# Fitting a nanobody to a CdiI immunity protein

An arginine, the first of three clustered in a helical stretch, marks one edge of the binding site on this target, a CdiI immunity protein domain-containing protein from Actinomycetes. Nonpolar and acidic patches lie nearby. Nothing here was made or tested in a laboratory, so every structure and outcome is computed.

Target sequence: MGVSSVALLDQWEQVIDFVEDSYHDNIDEYMYDLSVRDGIERRLARGAEPPWVAERLAELDARFRALLLPEPVRDDRPWWQAHIPAYAGADLAASLQVWYGVTVEVR

Starting nanobody: QVQLQESGGGLVQPGGSLRLSCAASGRISKRGSMSWFRQAPGKEREFVAVAPLLSGSIFYADSVQGRFTVSRDDAKNTVYLQMNSLKPEDTAVYYCAIHQGLNLDGEPDYWGQGTQVTVSS

The predicted pose of the binder on its target:
Amino acid sequence: MGVSSVALLDQWEQVIDFVEDSYHDNIDEYMYDLSVRDGIERRLARGAEPPWVAERLAELDARFRALLLPEPVRDDRPWWQAHIPAYAGADLAASLQVWYGVTVEVR
Amino acid sequence: QVQLQESGGGLVQPGGSLRLSCAASGRISKRGSMSWFRQAPGKEREFVAVAPLLSGSIFYADSVQGRFTVSRDDAKNTVYLQMNSLKPEDTAVYYCAIHQGLNLDGEPDYWGQGTQVTVSS
Repeated sequence: MGVSSVALLDQWEQVIDFVEDSYHDNIDEYMYDLSVRDGIERRLARGAEPPWVAERLAELDARFRALLLPEPVRDDRPWWQAHIPAYAGADLAASLQVWYGVTVEVR
Repeated sequence: QVQLQESGGGLVQPGGSLRLSCAASGRISKRGSMSWFRQAPGKEREFVAVAPLLSGSIFYADSVQGRFTVSRDDAKNTVYLQMNSLKPEDTAVYYCAIHQGLNLDGEPDYWGQGTQVTVSS
């Protein structure tokens, strides 16, 4: 019953685009958007995907990693949740300060 | 709450065409999507197509690619499924569904009641 892998990868790219454009919503919305990547991880764990899916994902993941601070803010989650963006819109930046005590550039 | 109502199902000959509609009432998130699924007798429900509301992209299952087309009428909060070159294996109950967020791997948040499509020679 799953939606196609092309659709999931498209949604992940949209999240990355939002972050590249100084993600404007707060941390709750941000974490909900990141769940797209959780969905892709579950899809790959099932082992039925053609190799190009992992290749495209690696490309997108590299773009996203480049937007994140190198030090994680938590150690109990996958890397896409454990690291925070180096810059953000005002709402996310304020949320990150409240939740993690970390100041990021507001753009 | 969002409510979904499908229409347009029926009996059609192989090679024929049919157009399904799904009208949504209530609030759909801008990050959401409207989808079509189907379930044949004795089989699990399977993905047919998805139209994310934010992007202009529409994605199809391999089995219907090139034969089925999704379109939207945002003023009516309605999505359509144009089904061409229908085959007996397209026989199923077709369901409209909504995801309220970007993660399409999870279960849809809302389902319609379904509409029967029968392709019979």

Numbering runs sequentially along each chain, without an antibody scheme. Edits always refer to the binder, and the residues they contact belong to the target. Each step is compared with the working design, the best one so far.

## Step 1

What happens with G101R and N103D in CDR3? Binder Gly101 grazes Tyr32, while Asn103 lies against Ser35 and Val36 and hydrogen-bonds to the Ser35 backbone.

The pair is predicted to bind more tightly and is carried forward. Arg101 rests on Tyr32 and hydrogen-bonds to it. Asp103 trades its backbone hydrogen bond for a salt bridge with Arg42. Either new polar contact could account for the gain.

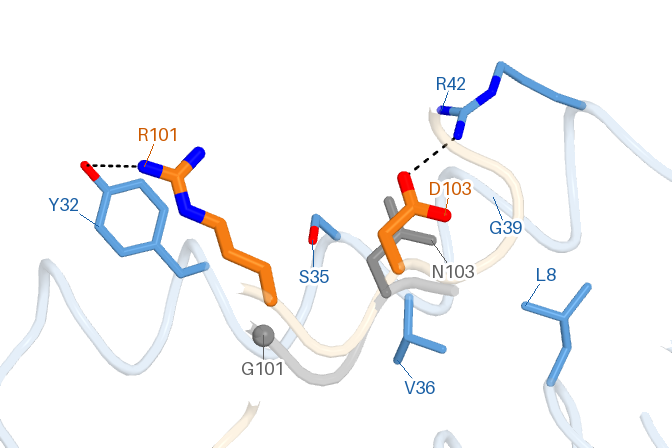
N103D and G101R near target Tyr32, Ser35 and Arg42, with old side chains gray, new ones orange and target residues blue. In every panel, a dashed line is a polar contact in that particular model; the text follows the consensus of the predictions, so the two can differ.

## Step 2

How do S57K in CDR2 and H99N in CDR3 fare? Neither original residue touches the target consistently.

They come out behind in the prediction and are dropped. Lys57 forms a salt bridge with Asp10, while Asn99 makes no lasting contact. These contacts do not explain the loss.

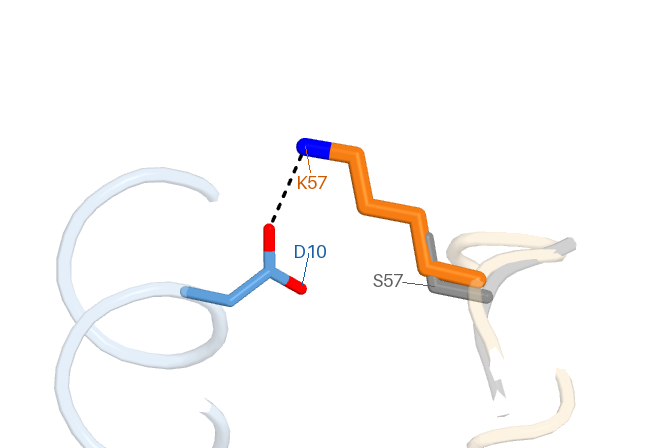
S57K beside target Asp10.

## Step 3

What about S29R in CDR1, with R101G and L102F? Binder Ser29 has no regular partner, Arg101 engages Tyr32, and Leu102 touches Asp33.

The calculation favors this set, which becomes the working design. Phe102 spreads across Gln11, Gln14, Val15, Phe18, Asp33 and Val36, probably filling a hollow that leucine cannot. Arg29 pairs with Glu29 and takes over the Tyr32 contact, and binder Arg31 gains a hydrogen bond to Tyr23, so the credit may be shared.

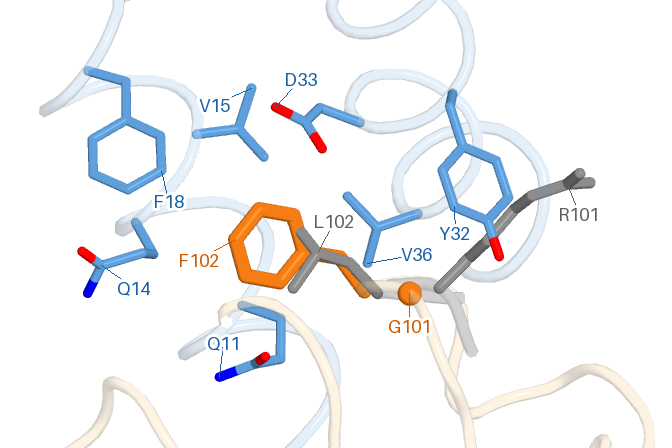
L102F and R101G among target Val15, Phe18, Tyr32 and Val36.

## Step 4

What follows from P52Q, F102Y and D105A? Binder Pro52 in CDR2 touches Gln11, and Phe102 sits between Phe18 and Val36. Asp105 lies against Leu8 and Gly39 and forms salt bridges with Arg42, Arg43 and Arg46.

The variant is predicted to bind far more weakly and is discarded. Gln52 hydrogen-bonds to Asp10 and Tyr102 to Gln14, but Ala105 loses the salt bridges. Leaving the arginine cluster without this acidic partner is a likely cost.

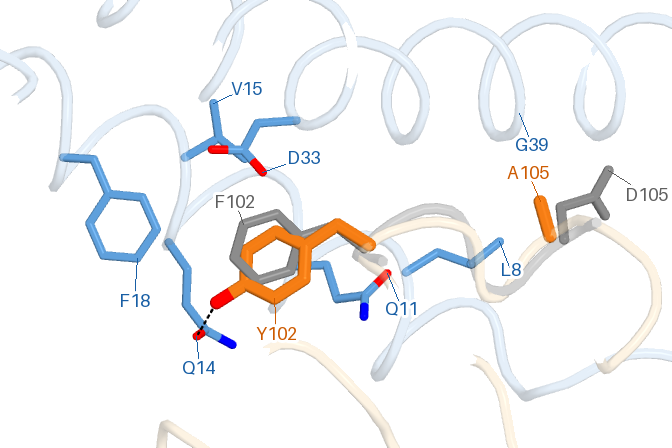
F102Y and D105A near target Leu8, Gln14, Phe18 and Gly39.

## Step 5

What do D103E, L104V and D109T do? Binder Asp103 pairs with Arg42, Leu104 touches Val3 and Gln11, and Asp109 skims Tyr32.

They are predicted to weaken binding sharply and are rejected. No reliable pose emerges. Although the first two edits preserve chemical character, a longer acid or shorter nonpolar side chain may fit poorly.

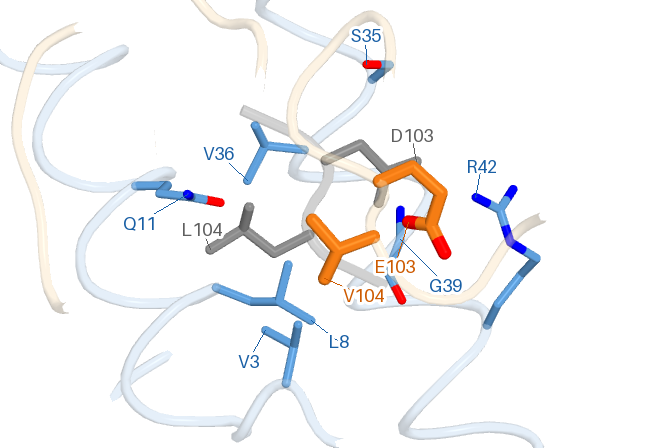
D103E and L104V near target Val3, Gln11 and Arg42.

## Step 6

How does the binder take R31Q, D103K and L104I? Its Arg31 forms salt bridges with Asp25 and Asp33 and hydrogen-bonds to Tyr23. Asp103 meets Arg42, and Leu104 meets Val3 and Gln11.

Predicted binding is about the same, and the working design stays. Gln31 hydrogen-bonds to Asp25 and touches Phe18, Lys103 lies against Tyr32, and Ile104 adds Ala7 and Leu8. Binder Arg29 switches to Tyr23 and Asp25, perhaps standing in for Arg31. The salt bridges from positions 31 and 103 thus appear replaceable in this combination.

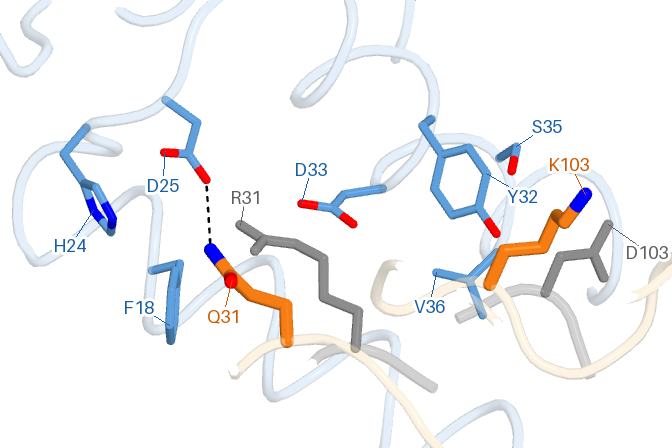
R31Q and D103K near target Phe18, Asp25, Tyr32 and Asp33.

## Step 7

Where do L54K, L104P and D105S lead? Binder Leu54 rests on Phe18, Leu104 on Val3 and Gln11, and Asp105 faces the arginine cluster.

The calculation strongly disfavors them, and none is kept. The binder cannot be placed with confidence. Plausible causes include a charge beside Phe18, a proline constraining CDR3 and the missing acid.

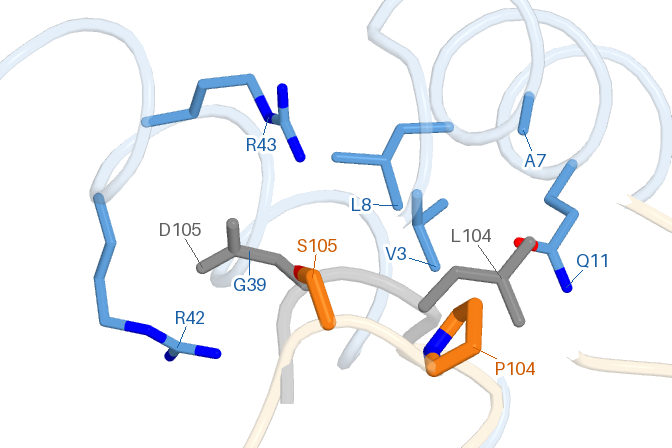
D105S and L104P near target Val3, Leu8, Arg42 and Arg43.

## Step 8

What comes of F102L, D103N and L104I? Binder Phe102 covers the Val15 and Phe18 patch, Asp103 pairs with Arg42, and Leu104 touches Val3 and Gln11.

This variant comes out far behind in the prediction and is set aside. Leu102 reaches only Gln11 and Asp33, and Asn103 swaps the salt bridge for a hydrogen bond to the Ser35 backbone. Ile104 keeps leucine's partners. Since step 6 tolerates both that isoleucine and the loss of Asp103, the missing ring is the leading suspect.

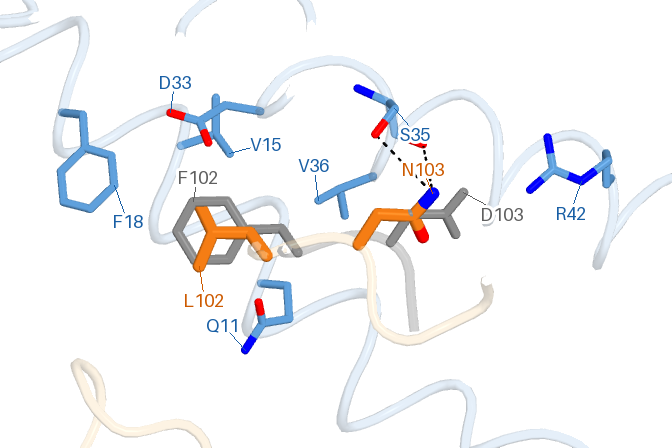
F102L and D103N near target Val15, Phe18, Ser35 and Arg42.

## Step 9

How do M34L, Q100E and D103N play out? Binder Met34 in CDR1 has no consistent target partner, Gln100 brushes Tyr32, and Asp103 contacts Ser35, Val36 and Arg42.

Together they are predicted to bind much worse and are dropped. The pose is too uncertain to interpret. Position 34 usually points into a nanobody's core, so an indirect effect is possible alongside the lost charge at 103.

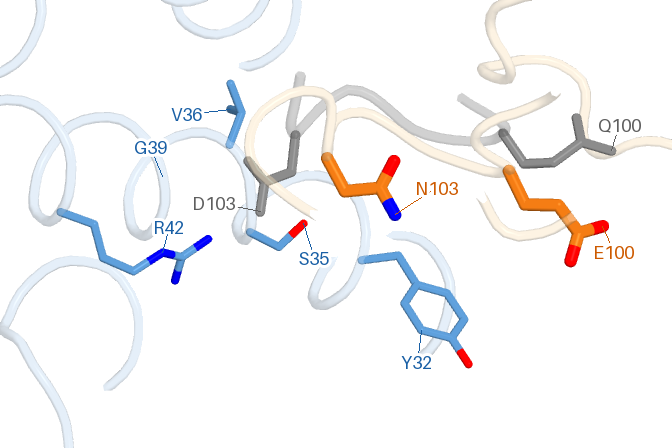
D103N and Q100E near target Tyr32, Ser35 and Arg42.

## Step 10

What is the effect of D103Y and G106L? Binder Asp103 forms a salt bridge with Arg42, which Gly106 only grazes.

The pair is heavily disfavored by the calculation and is not retained. Without a dependable pose the cause is unclear, though tyrosine may be too bulky beside Ser35 and Val36.

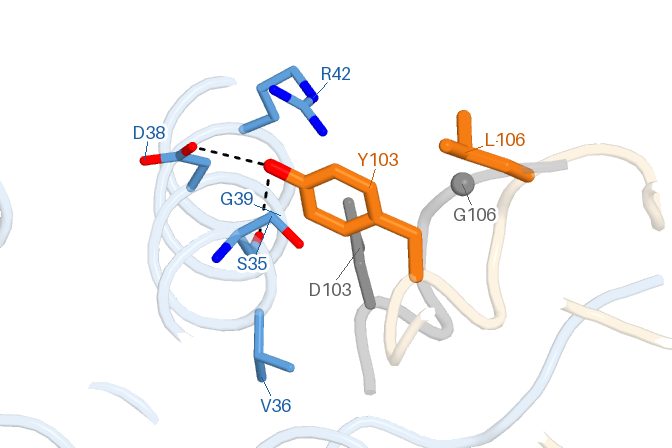
D103Y and G106L near target Ser35, Val36 and Arg42.

## Step 11

What happens with R31I, P52S and G101Q? Binder Arg31 engages Tyr23, Asp25 and Asp33, Pro52 touches Gln11, and Gly101 skims Tyr32.

Much weaker binding is predicted, so the working design stands. No convincing complex forms in the model. Unlike glutamine in step 6, isoleucine cannot offer Asp25 a side-chain hydrogen bond, and losing proline may loosen CDR2.

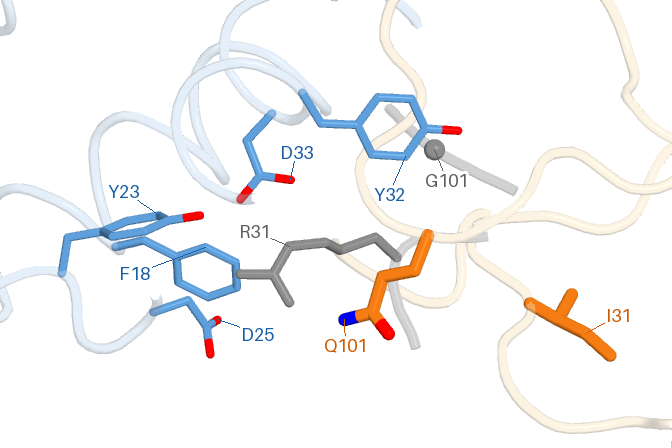
R31I and G101Q near target Tyr23, Asp25, Tyr32 and Asp33, with the variant laid onto the earlier design's pose.

## Step 12

How do R29P and L104V fare? Binder Arg29 contacts Glu29 and Tyr32, and Leu104 lies against Val3 and Gln11.

They fall far behind in the prediction and are discarded. The binder's placement is unresolved. Valine at 104 also features in step 5, suggesting it is too short, but proline could equally distort CDR1.

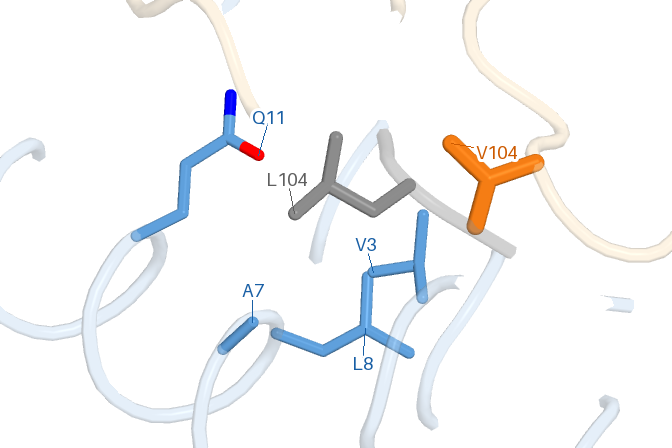
L104V near target Val3, Ala7, Leu8 and Gln11.

## Step 13

What about R31W, L54G and Q100I? Binder Arg31 pairs with Asp25 and Asp33, Leu54 touches Phe18, and Gln100 brushes Tyr32.

The set is predicted to weaken binding greatly and is rejected. No trustworthy pose results. Tryptophan probably suits the acidic patch poorly, and glycine has no side chain to cover Phe18.

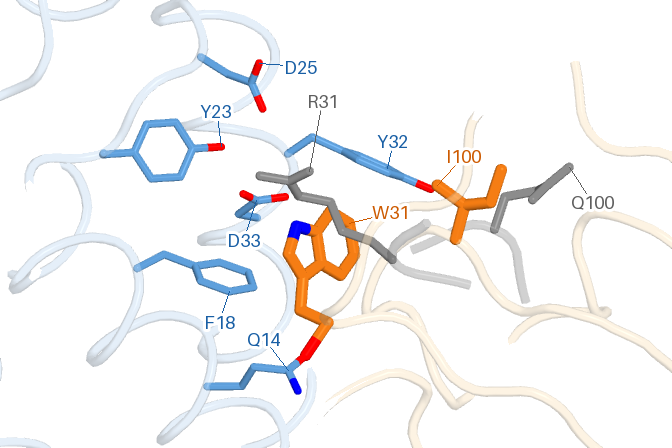
R31W and Q100I near target Phe18, Asp25, Tyr32 and Asp33.

## Step 14

What do F59S and L104Y change? Binder Phe59 in CDR2 lies across Val6, Ala7 and Asp10, and Leu104 touches Val3 and Gln11.

The variant is predicted to bind far worse and is dropped. The pose shifts: Ser59 touches only Gly2, Tyr104 meets Val3 and Leu8, and binder Phe47 and Val50 both lose Val3. Removing one ring and adding another probably upsets the fit around the target's N-terminus.

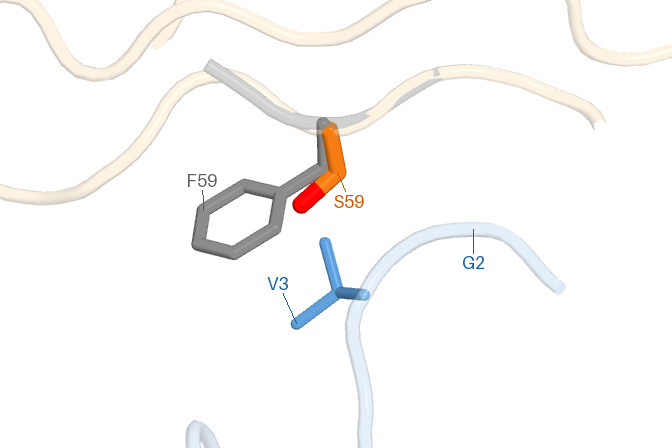
F59S near target Gly2 and Val3, with the old binder laid onto the new pose.

## Step 15

Where do R29G, Q100E and G106L lead? Binder Arg29 pairs with Glu29 and rests on Tyr32, while Gln100 grazes Tyr32 and Gly106 grazes Arg42.

The trio comes out ahead in the prediction and becomes the working design. Gly29 gives up arginine's contacts, Glu100 and Leu106 remain peripheral, and binder Leu104 gains Leu8. So small a change hardly explains the gain. It does suggest that Q100E and G106L are not solely responsible for the losses in steps 9 and 10.

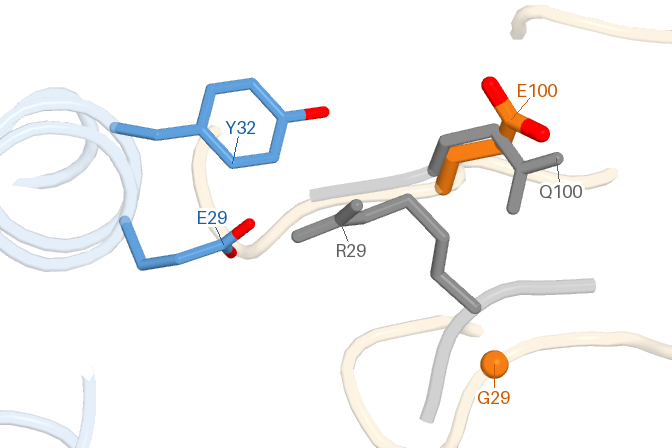
R29G and Q100E near target Glu29 and Tyr32.

## Step 16

What follows from S33G, F59H and L104K? Binder Ser33 skims Gln11, Phe59 covers Val6, Ala7 and Asp10, and Leu104 now touches Val3, Ala7, Leu8 and Gln11.

The calculation strongly disfavors these edits, and they are left out. The model settles on no credible pose. Histidine and lysine probably bring too much polarity to a largely nonpolar surface.

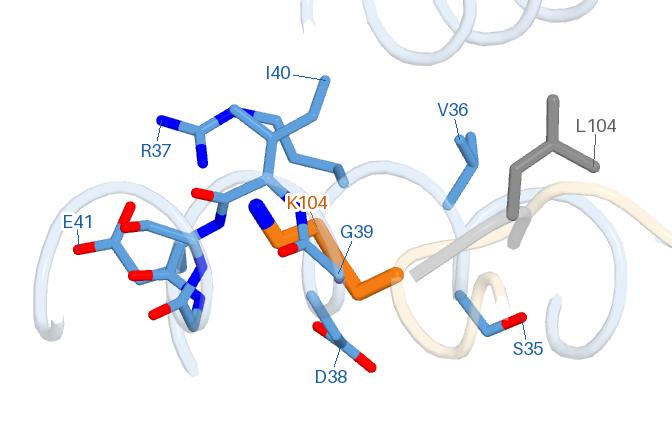
L104K with target Val36, Gly39, Arg42 and Arg43, the variant laid onto the earlier design's pose.

## Step 17

How do F102E, D103Q and D105T fare? Binder Phe102 covers Val15, Phe18 and Val36, while Asp103 and Asp105 pair with the arginine cluster.

They are predicted to bind far more weakly and are not kept. The pose is again indeterminate. A charge in the nonpolar hollow and the loss of both acids are each plausible causes.

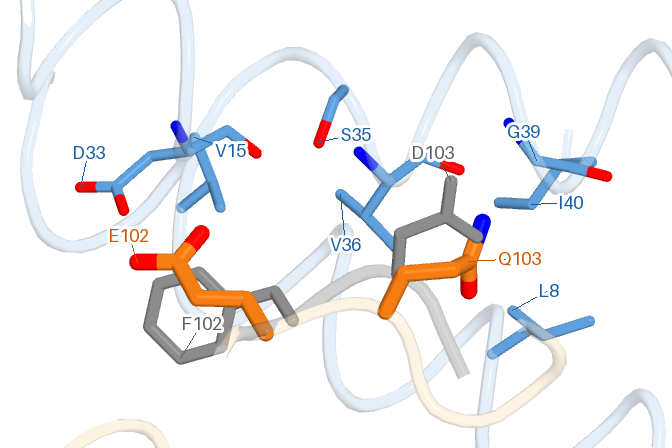
F102E and D103Q near target Val15, Asp33, Ser35 and Val36, with the variant laid onto the earlier design's pose.

## What this target wants

The best design comes from step 15 and differs from the start by S29G, Q100E, L102F, N103D and G106L. It is predicted to bind far better than the starting nanobody, with a confidently modelled interface.

Final nanobody: QVQLQESGGGLVQPGGSLRLSCAASGRIGKRGSMSWFRQAPGKEREFVAVAPLLSGSIFYADSVQGRFTVSRDDAKNTVYLQMNSLKPEDTAVYYCAIHEGFDLDLEPDYWGQGTQVTVSS

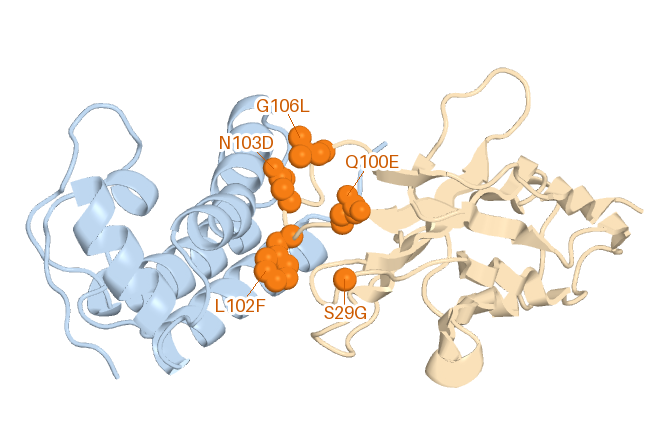
The final complex, with the target pale blue, the binder pale orange and side chains that differ from the start as orange spheres.

Because the edits come in groups, each position's role is an inference. The predictions favor a CDR3 with phenylalanine at 102 against target Val15, Phe18 and Val36, leucine or possibly isoleucine at 104 against Val3 and Leu8, and aspartate at 105 facing Arg42, Arg43 and Arg46. Aspartate at 103 suits Arg42, although lysine is tolerated in one combination.

Around that loop, they favor arginine or another polar hydrogen-bond donor at binder position 31 for target Asp25. They also favor keeping binder Phe47, Val50 and Phe59 against the target's N-terminal stretch, Pro52 against Gln11, and Leu54 against Phe18.

The predictions argue against removing the acid at 105, shrinking or charging position 102, placing valine, proline, tyrosine or lysine at 104, and stripping nonpolar bulk from 54 or 59. An extra salt bridge at the rim is no guarantee of better predicted binding.